User: The target is a four helix bundle protein from unclassified Candidatus Saccharibacteria.

Target sequence: MNISQIKAQKLEDRMMVFAVSCIDLARNTSKTAENKVILNQLVRAASSVGANYTEANNAISKLDFRNKLYIAKKEAEESRYWLRLLGMSNPEVETAELVNESTELLLILQKSVSTLKNGN

Starting binder: QSPKQELYALIRELFYLLDKLEDSSSDGSSSSSSSDSSSIIRKQIKQLMKQLQSEIKKAKLSPPQARLFKMALENAKDNFSLYNDSYKDIFIR

Computed backbone of the complex, before any changes:
Amino acid sequence: MNISQIKAQKLEDRMMVFAVSCIDLARNTSKTAENKVILNQLVRAASSVGANYTEANNAISKLDFRNKLYIAKKEAEESRYWLRLLGMSNPEVETAELVNESTELLLILQKSVSTLKNGN
Amino acid sequence: QSPKQELYALIRELFYLLDKLEDSSSDGSSSSSSSDSSSIIRKQIKQLMKQLQSEIKKAKLSPPQARLFKMALENAKDNFSLYNDSYKDIFIR
């Protein structure tokens, strides 16, 4: 287990906890017709962040790695969007901590994608 | 009163502090004896890890969820050790 693997595992765990947190939020939110749509999109996007990051860490090529990492970043952006929409349309639902976490994940992934653009 | 929500909040805070410690350690010269740079963050991380270990046991999680948080906590300890040679003093056996 090298330093790169230790750092990757922490981020994978962080993304898994993010996804589970969003699923738990979905379970505890009232199921109006509008909310069912928002929550379905949130759970899909939140789950996809870690799924694509894990696939990136198992990529066979630099191009595949970069593509999966970019997708993970986009899913973090989408998760943040659905969390914000949920909070604005459901004032009783507390979304602020998860909005902040999705922002942190997005920034981490954005930095990683930028590093790869410079040829690594 | 949601024990799972509190557990999620605690582990998110742990991940956040580990990220802050990593950022502050980018120069690579920080030591655990330094009281001025990252000592508050390290203290908070140590406290959170102890609290998380206790809260995981109390939360009545399903076996897969308990395994997830226990593994995440153990991996967080490994991550913490990258920036602190005193890491194992927190979790002595």

Advisor: All structures and binding effects here are model predictions, so experiments might show something different.

User: Does Y8F/A72S/L82Y in the binder favour binding or disfavour it?

Advisor: It is predicted to disfavour it, so the starting design remains the running best. Originally, Y8 in the binder's first helix rests against target V20, S21 and D24. In the third helix, A72 meets target D13, and L82 meets target I3, I6 and K7. The candidate has no reliable bound model. Tyrosine may be too bulky at 82, but the substitutions cannot be judged separately.

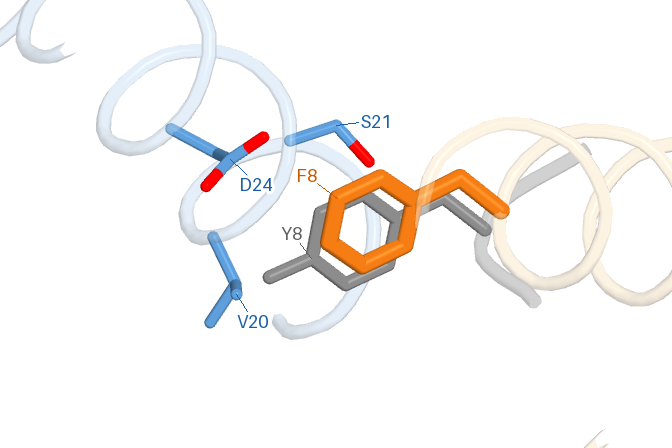
Y8F beside target V20, S21 and D24, with the old side chain gray, the new one orange and target residues blue. Dashes in these pictures mark polar contacts in a single prediction; the text goes by what most predictions agree on, which may be fewer bonds.

User: How does Q5S/L7I/Y8L/A72L alter the interaction with the target?

Advisor: The predicted interaction is enhanced, and this becomes the running best. Binder Q5 only grazes target D24 and N28, whereas S5 hydrogen bonds to D24. L8 keeps the tyrosine's contacts with target V20 and D24, and L72 reaches beyond target D13 to V17. Position 7 has no lasting contact either way. The hydrogen bond and added nonpolar packing plausibly outweigh the loss of contacts elsewhere, between binder L18 and target K10 and between binder L68 and target M16.

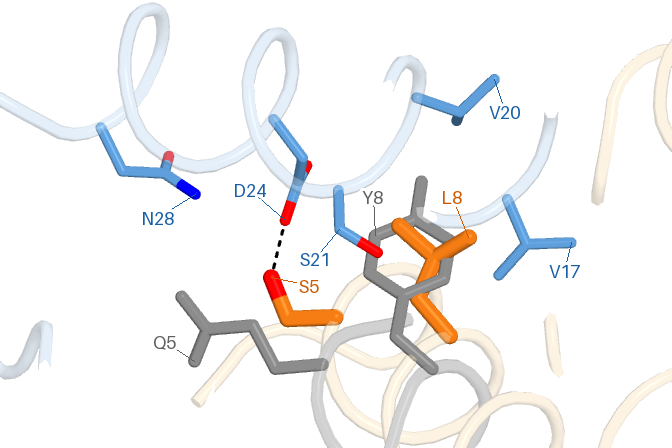
Y8L and Q5S with target V17, V20, S21, D24 and N28.

User: With R12E/D78E in the binder, would the complex be more or less stable?

Advisor: Much less stable, according to the prediction, and the candidate is dropped. R12, in the binder's first helix, hydrogen bonds to target S21, forms a salt bridge with E97 and lies against L98. Binder D78 only brushes target I6. No dependable pose emerges, but replacing the arginine with a negative charge next to target E97 is the likelier cause.

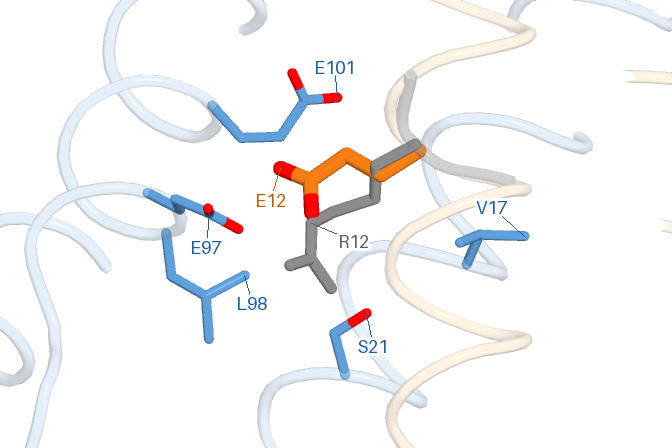
R12E laid onto the earlier design's pose, with target V17, S21, E97, L98 and E101.

User: Should E22K be considered a gain-of-binding variant?

Advisor: No, it is predicted to lose binding heavily, so E22 stays. This glutamate, late in the binder's first helix, leans on target K7 and forms a salt bridge with K10. The lysine variant cannot be placed with confidence. It probably turns attraction into repulsion beside those target lysines.

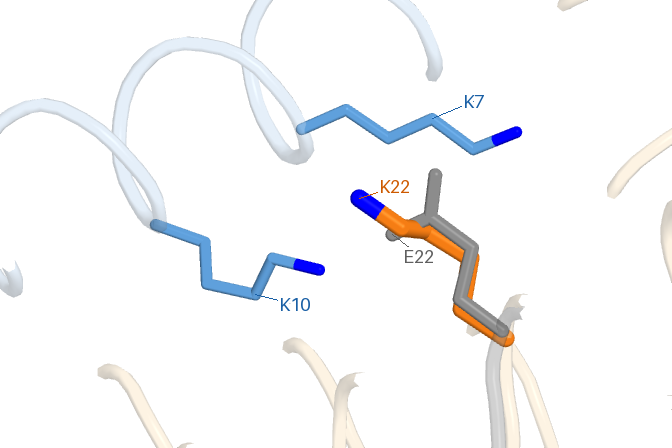
E22K laid onto the earlier design's pose, with target K7 and K10.

User: Would you expect F15Y to help this binder engage the target?

Advisor: Yes, it should help, and it becomes the running best. F15, midway along the binder's first helix, sits against target K10, D13, R14 and V17. Tyrosine keeps the contacts with K10, D13 and R14 and adds a hydrogen bond to D13. The V17 contact goes, as does that between binder N75 and target Q9. A ring with a hydroxyl seems well suited to this site, where long charged side chains offer both carbon surface and polar partners.

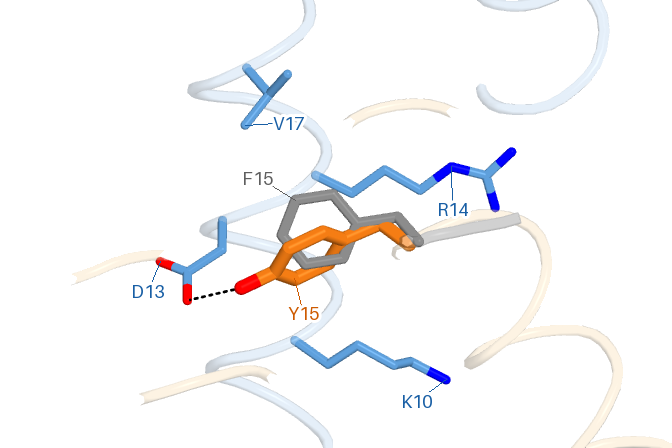
F15Y among target K10, D13, R14 and V17.

User: Is E22Q favourable or unfavourable for binding?

Advisor: Strongly unfavourable in the prediction, which yields no trustworthy pose, so E22 stays again. Glutamine has nearly the shape of glutamate and could in principle still touch target K7, but it cannot form the salt bridge with K10. Together with E22K, this suggests that the negative charge itself matters.

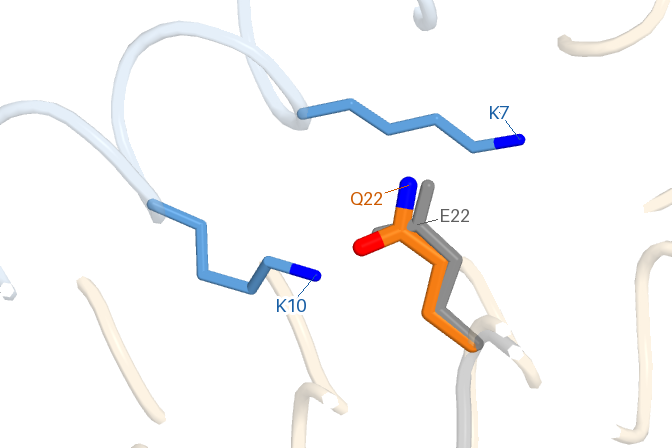
E22Q laid onto the earlier design's pose, with target K7 and K10.

User: What does A9R/Y16R/G28S do to the interaction?

Advisor: It enhances the modelled interaction, and all of these carry into the running best. In the binder's first helix, A9 hardly reaches target E97, while R9 packs against it. Y16 only skims target R14 and E104, while R16 forms a salt bridge with E104, despite approaching the like charge of R14. Binder D19 also gains packing against target K10. Loop position 28 makes no stable contact before or after. Long positive side chains reaching target glutamates are a reasonable explanation, though neither arginine is tested alone.

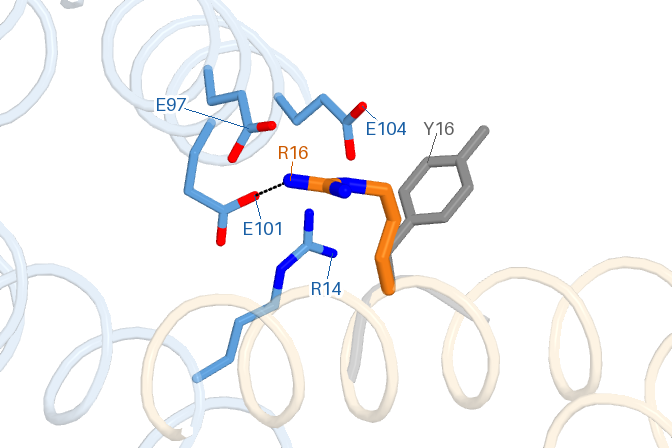
Y16R with target R14, E97, E101 and E104.

User: Would S31G make the complex more or less stable?

Advisor: It is predicted to be about equally stable, and the running best keeps S31. The position lies in a binder loop, where neither serine nor glycine holds any contact with the target.

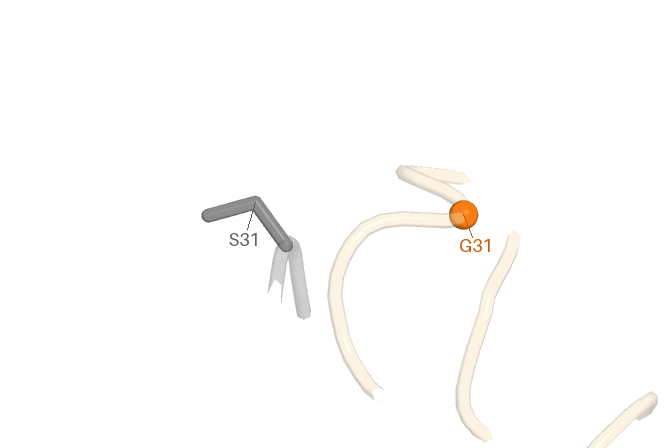
S31G with the old binder laid onto the new pose and no target residue close enough to draw.

User: Does D19A/N79V/R93A count as a gain-of-binding variant?

Advisor: No, it shows a large predicted loss and is set aside. D19, in the binder's first helix, forms salt bridges with target K10 and R14, whereas alanine merely grazes R14. In the third helix, V79 touches target I6 and K10 just as N79 does, and the binder's terminal residue 93 stays out of contact. Binder R16 is no longer close to target R14, but any relief seems too small to offset the missing salt bridges, which are the likeliest cause.

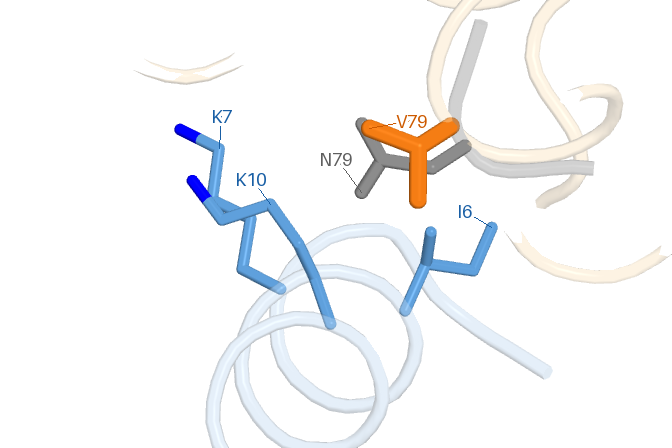
N79V with target I6, K7 and K10.

User: Would you expect L8M/L18F/D19F/L82M to help engagement?

Advisor: No, it should hinder engagement severely, and the running best is unchanged. Binder L8 normally contacts target V20 and D24, L18 just touches target K10, and L82 lies against target I3, I6 and K7. No convincing pose shows how their replacements fit. Phenylalanine at 19 cannot keep the salt bridges to target K10 and R14, which may account for much of the loss.

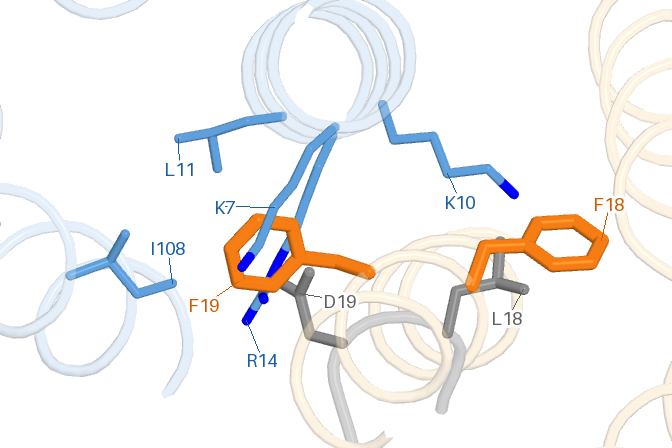
D19F and L18F with target K7, K10, L11, R14 and I108.

User: Does D19A/K20R favour binding or disfavour it?

Advisor: The prediction strongly disfavours it, so neither is kept. Binder A19 makes only glancing contact with target K10 and R14, with no salt bridges. Binder position 20 stays positive and has no persistent target contact as either residue. That points more directly to the missing aspartate, although D19A still is not isolated.

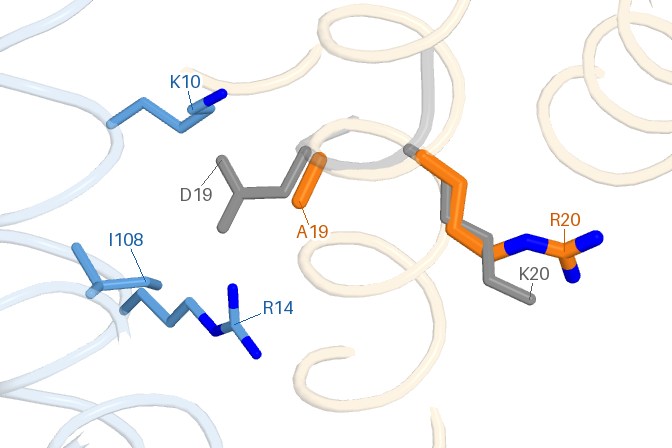
D19A and K20R with target K10, R14 and I108.

User: How is the interaction altered by R12N/D19A?

Advisor: It is greatly diminished in the model, and the candidate is discarded without a reliable pose. Binder R12 pairs with target E97 while touching S21 and L98, and binder D19 pairs with target K10 and R14. The shorter, neutral replacements can form none of those salt bridges, so the first helix presumably loses its hold on both an acidic and a basic patch.

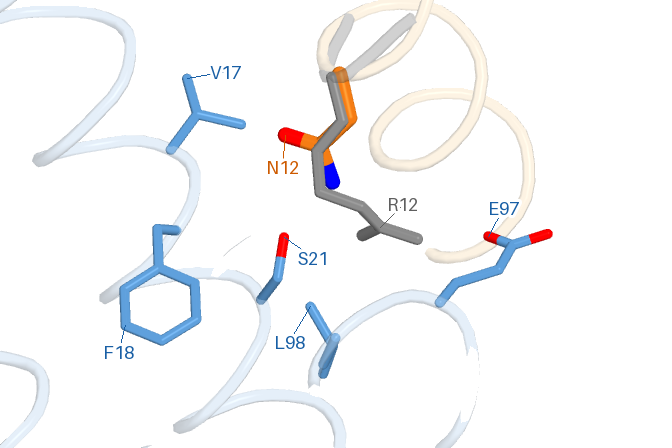
R12N laid onto the earlier design's pose, with target V17, F18, S21, E97 and L98.

User: If Y15A/R16L/N79W/L82A went in, would the complex be more or less stable?

Advisor: Far less stable, as computed, so the running best stands. The substitutions remove the binder's Y15 ring and its hydrogen bond to target D13, the R16 charge that pairs with target E104, and most of the L82 side chain facing target I3, I6 and K7. Tryptophan at 79 might also crowd target I6 and K10. With no dependable bound structure, their shares of the loss are unclear.

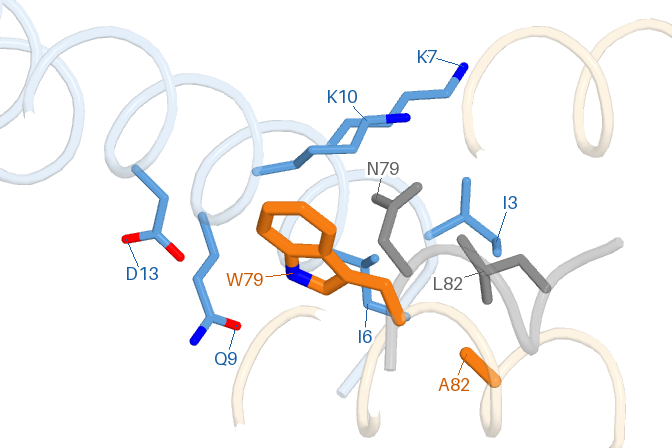
N79W and L82A with target I3, I6, K7, Q9, K10 and D13.

User: Should K4Y/S25E be considered a gain-of-binding variant?

Advisor: Yes, it is predicted to gain binding and becomes the running best. K4, at the start of the binder's first helix, sits near the like charge of target R27. Tyrosine removes that pairing and packs against target D24. Binder position 25 has no regular contact as serine or glutamate. Less repulsion and extra packing at position 4 probably explain the gain, though E25 could contribute indirectly.

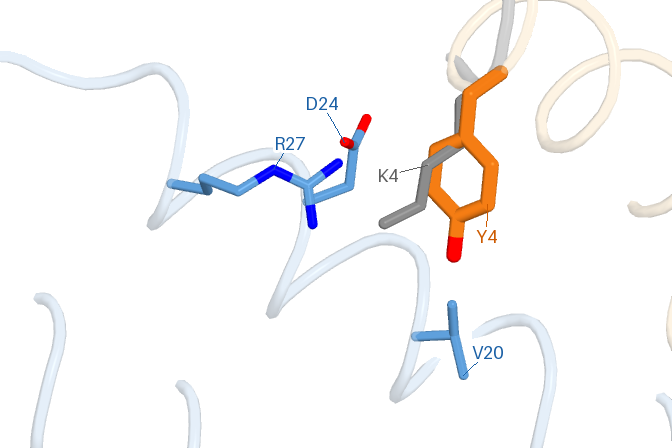
K4Y with target V20, D24 and R27.

User: Would you expect D89Q to help the binder engage the target?

Advisor: No, predicted engagement seems unaffected, and D89 stays. It lies in the binder's fourth helix, where neither aspartate nor glutamine keeps in contact with the target, so this charge appears to matter little.

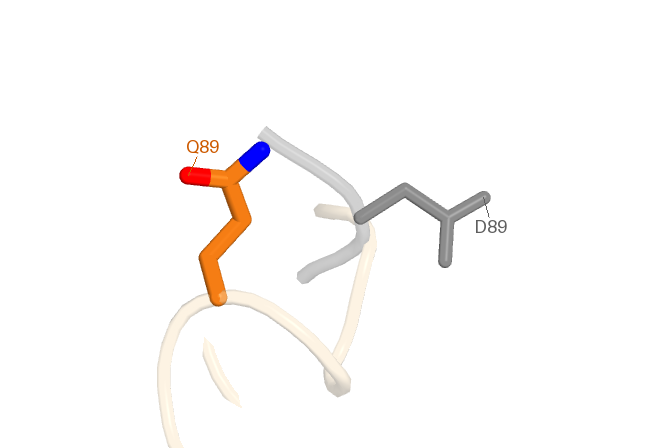
D89Q with the old binder laid onto the new pose and no target residue near enough to draw.

User: Is binding favoured or disfavoured by I11V/D19R/N75Q/Y83H?

Advisor: It is predicted to be heavily disfavoured, and none is carried forward. Binder I11 rests on target V17, N75 hydrogen bonds to target D13, and Y83 lightly touches target K7. The candidate has no credible pose. Arginine at 19 would replace the salt bridges to target K10 and R14 with like charges, making it the main suspect, though shortening residue 11 or lengthening residue 75 may also hurt.

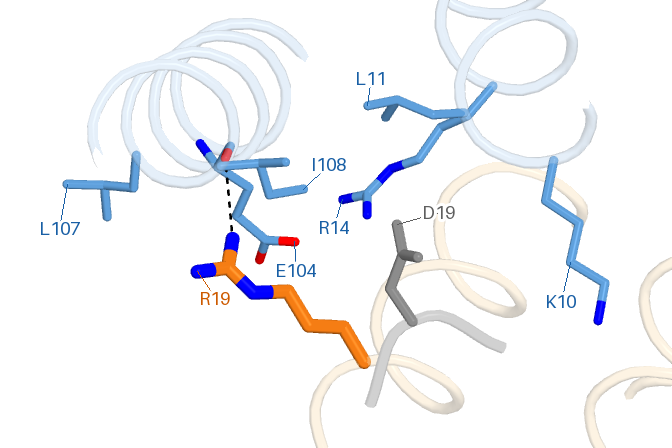
D19R with target K10, L11, R14, E104, L107 and I108.

User: How does Y15G/L18P/L72M/Y83N change the interaction?

Advisor: The predicted interaction is sharply diminished, and the running best is retained. Glycine removes the binder's Y15 ring from target K10, D13 and R14. Binder L18 and Y83 have only marginal contacts, but proline at 18, together with glycine at 15, could disrupt the first helix. Without a reliable pose, it is unknown whether M72 keeps the leucine's contacts with target D13 and V17.

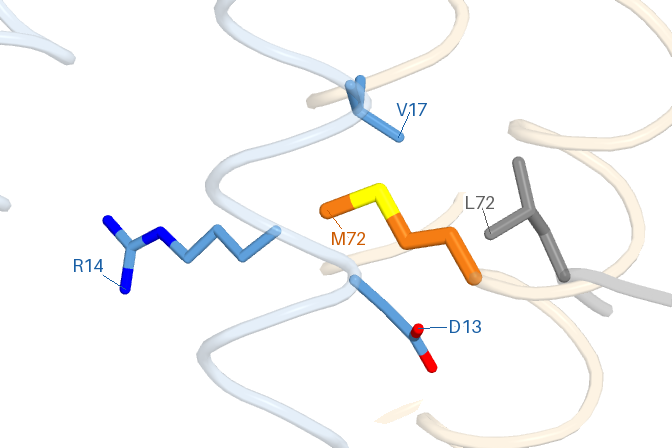
L72M with target D13, R14 and V17.

User: Which design is best overall, and what does this target want from a binder?

Advisor: The best carries K4Y/Q5S/L7I/Y8L/A9R/F15Y/Y16R/S25E/G28S/A72L. It is predicted to bind far better than the starting design, with a confidently modelled interface.

Final binder: QSPYSEILRLIRELYRLLDKLEDSESDSSSSSSSSDSSSIIRKQIKQLMKQLQSEIKKAKLSPPQARLFKMLLENAKDNFSLYNDSYKDIFIR

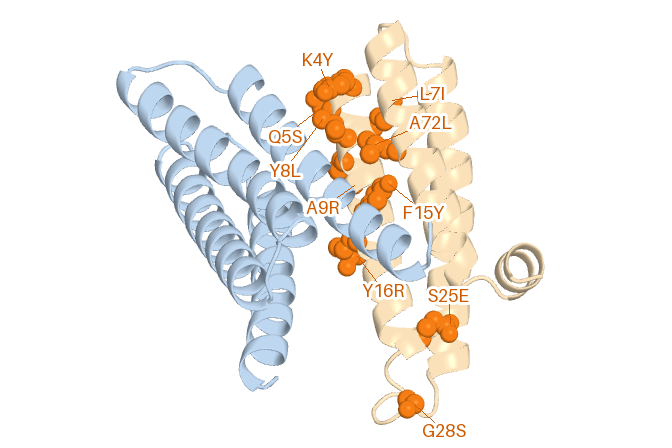
The whole final complex, with the target pale blue, the binder pale orange and side chains that differ from the start as orange spheres.

The predictions favour a first helix whose charges complement the target's. Binder positions 19 and 22 want acidic side chains facing target K7, K10 and R14. Position 12 wants arginine, reaching target S21, E97 and L98. Arginines at 9 and 16, against target E97 and E104, also appear helpful, although R16 shows only packing in the final model. At 15, tyrosine is preferred to phenylalanine, probably for its hydrogen bond to target D13.

Around these, the models favour binder Y4 and S5 beside target D24, and aliphatic side chains at 8, 11 and 72 over target V17 and V20. In the third helix, N75 hydrogen bonds to target D13, N79 hydrogen bonds to the backbone of target I6, and L82 covers target I3, I6 and K7. These preferences are less certain, since none is tested alone.

Above all, the predictions argue against neutralising or reversing the binder's charges at 12, 19 and 22. Stripping the ring from 15 or putting helix breakers nearby also looks costly, while the substitutions at 31 and 89, away from the interface, offer no predicted benefit.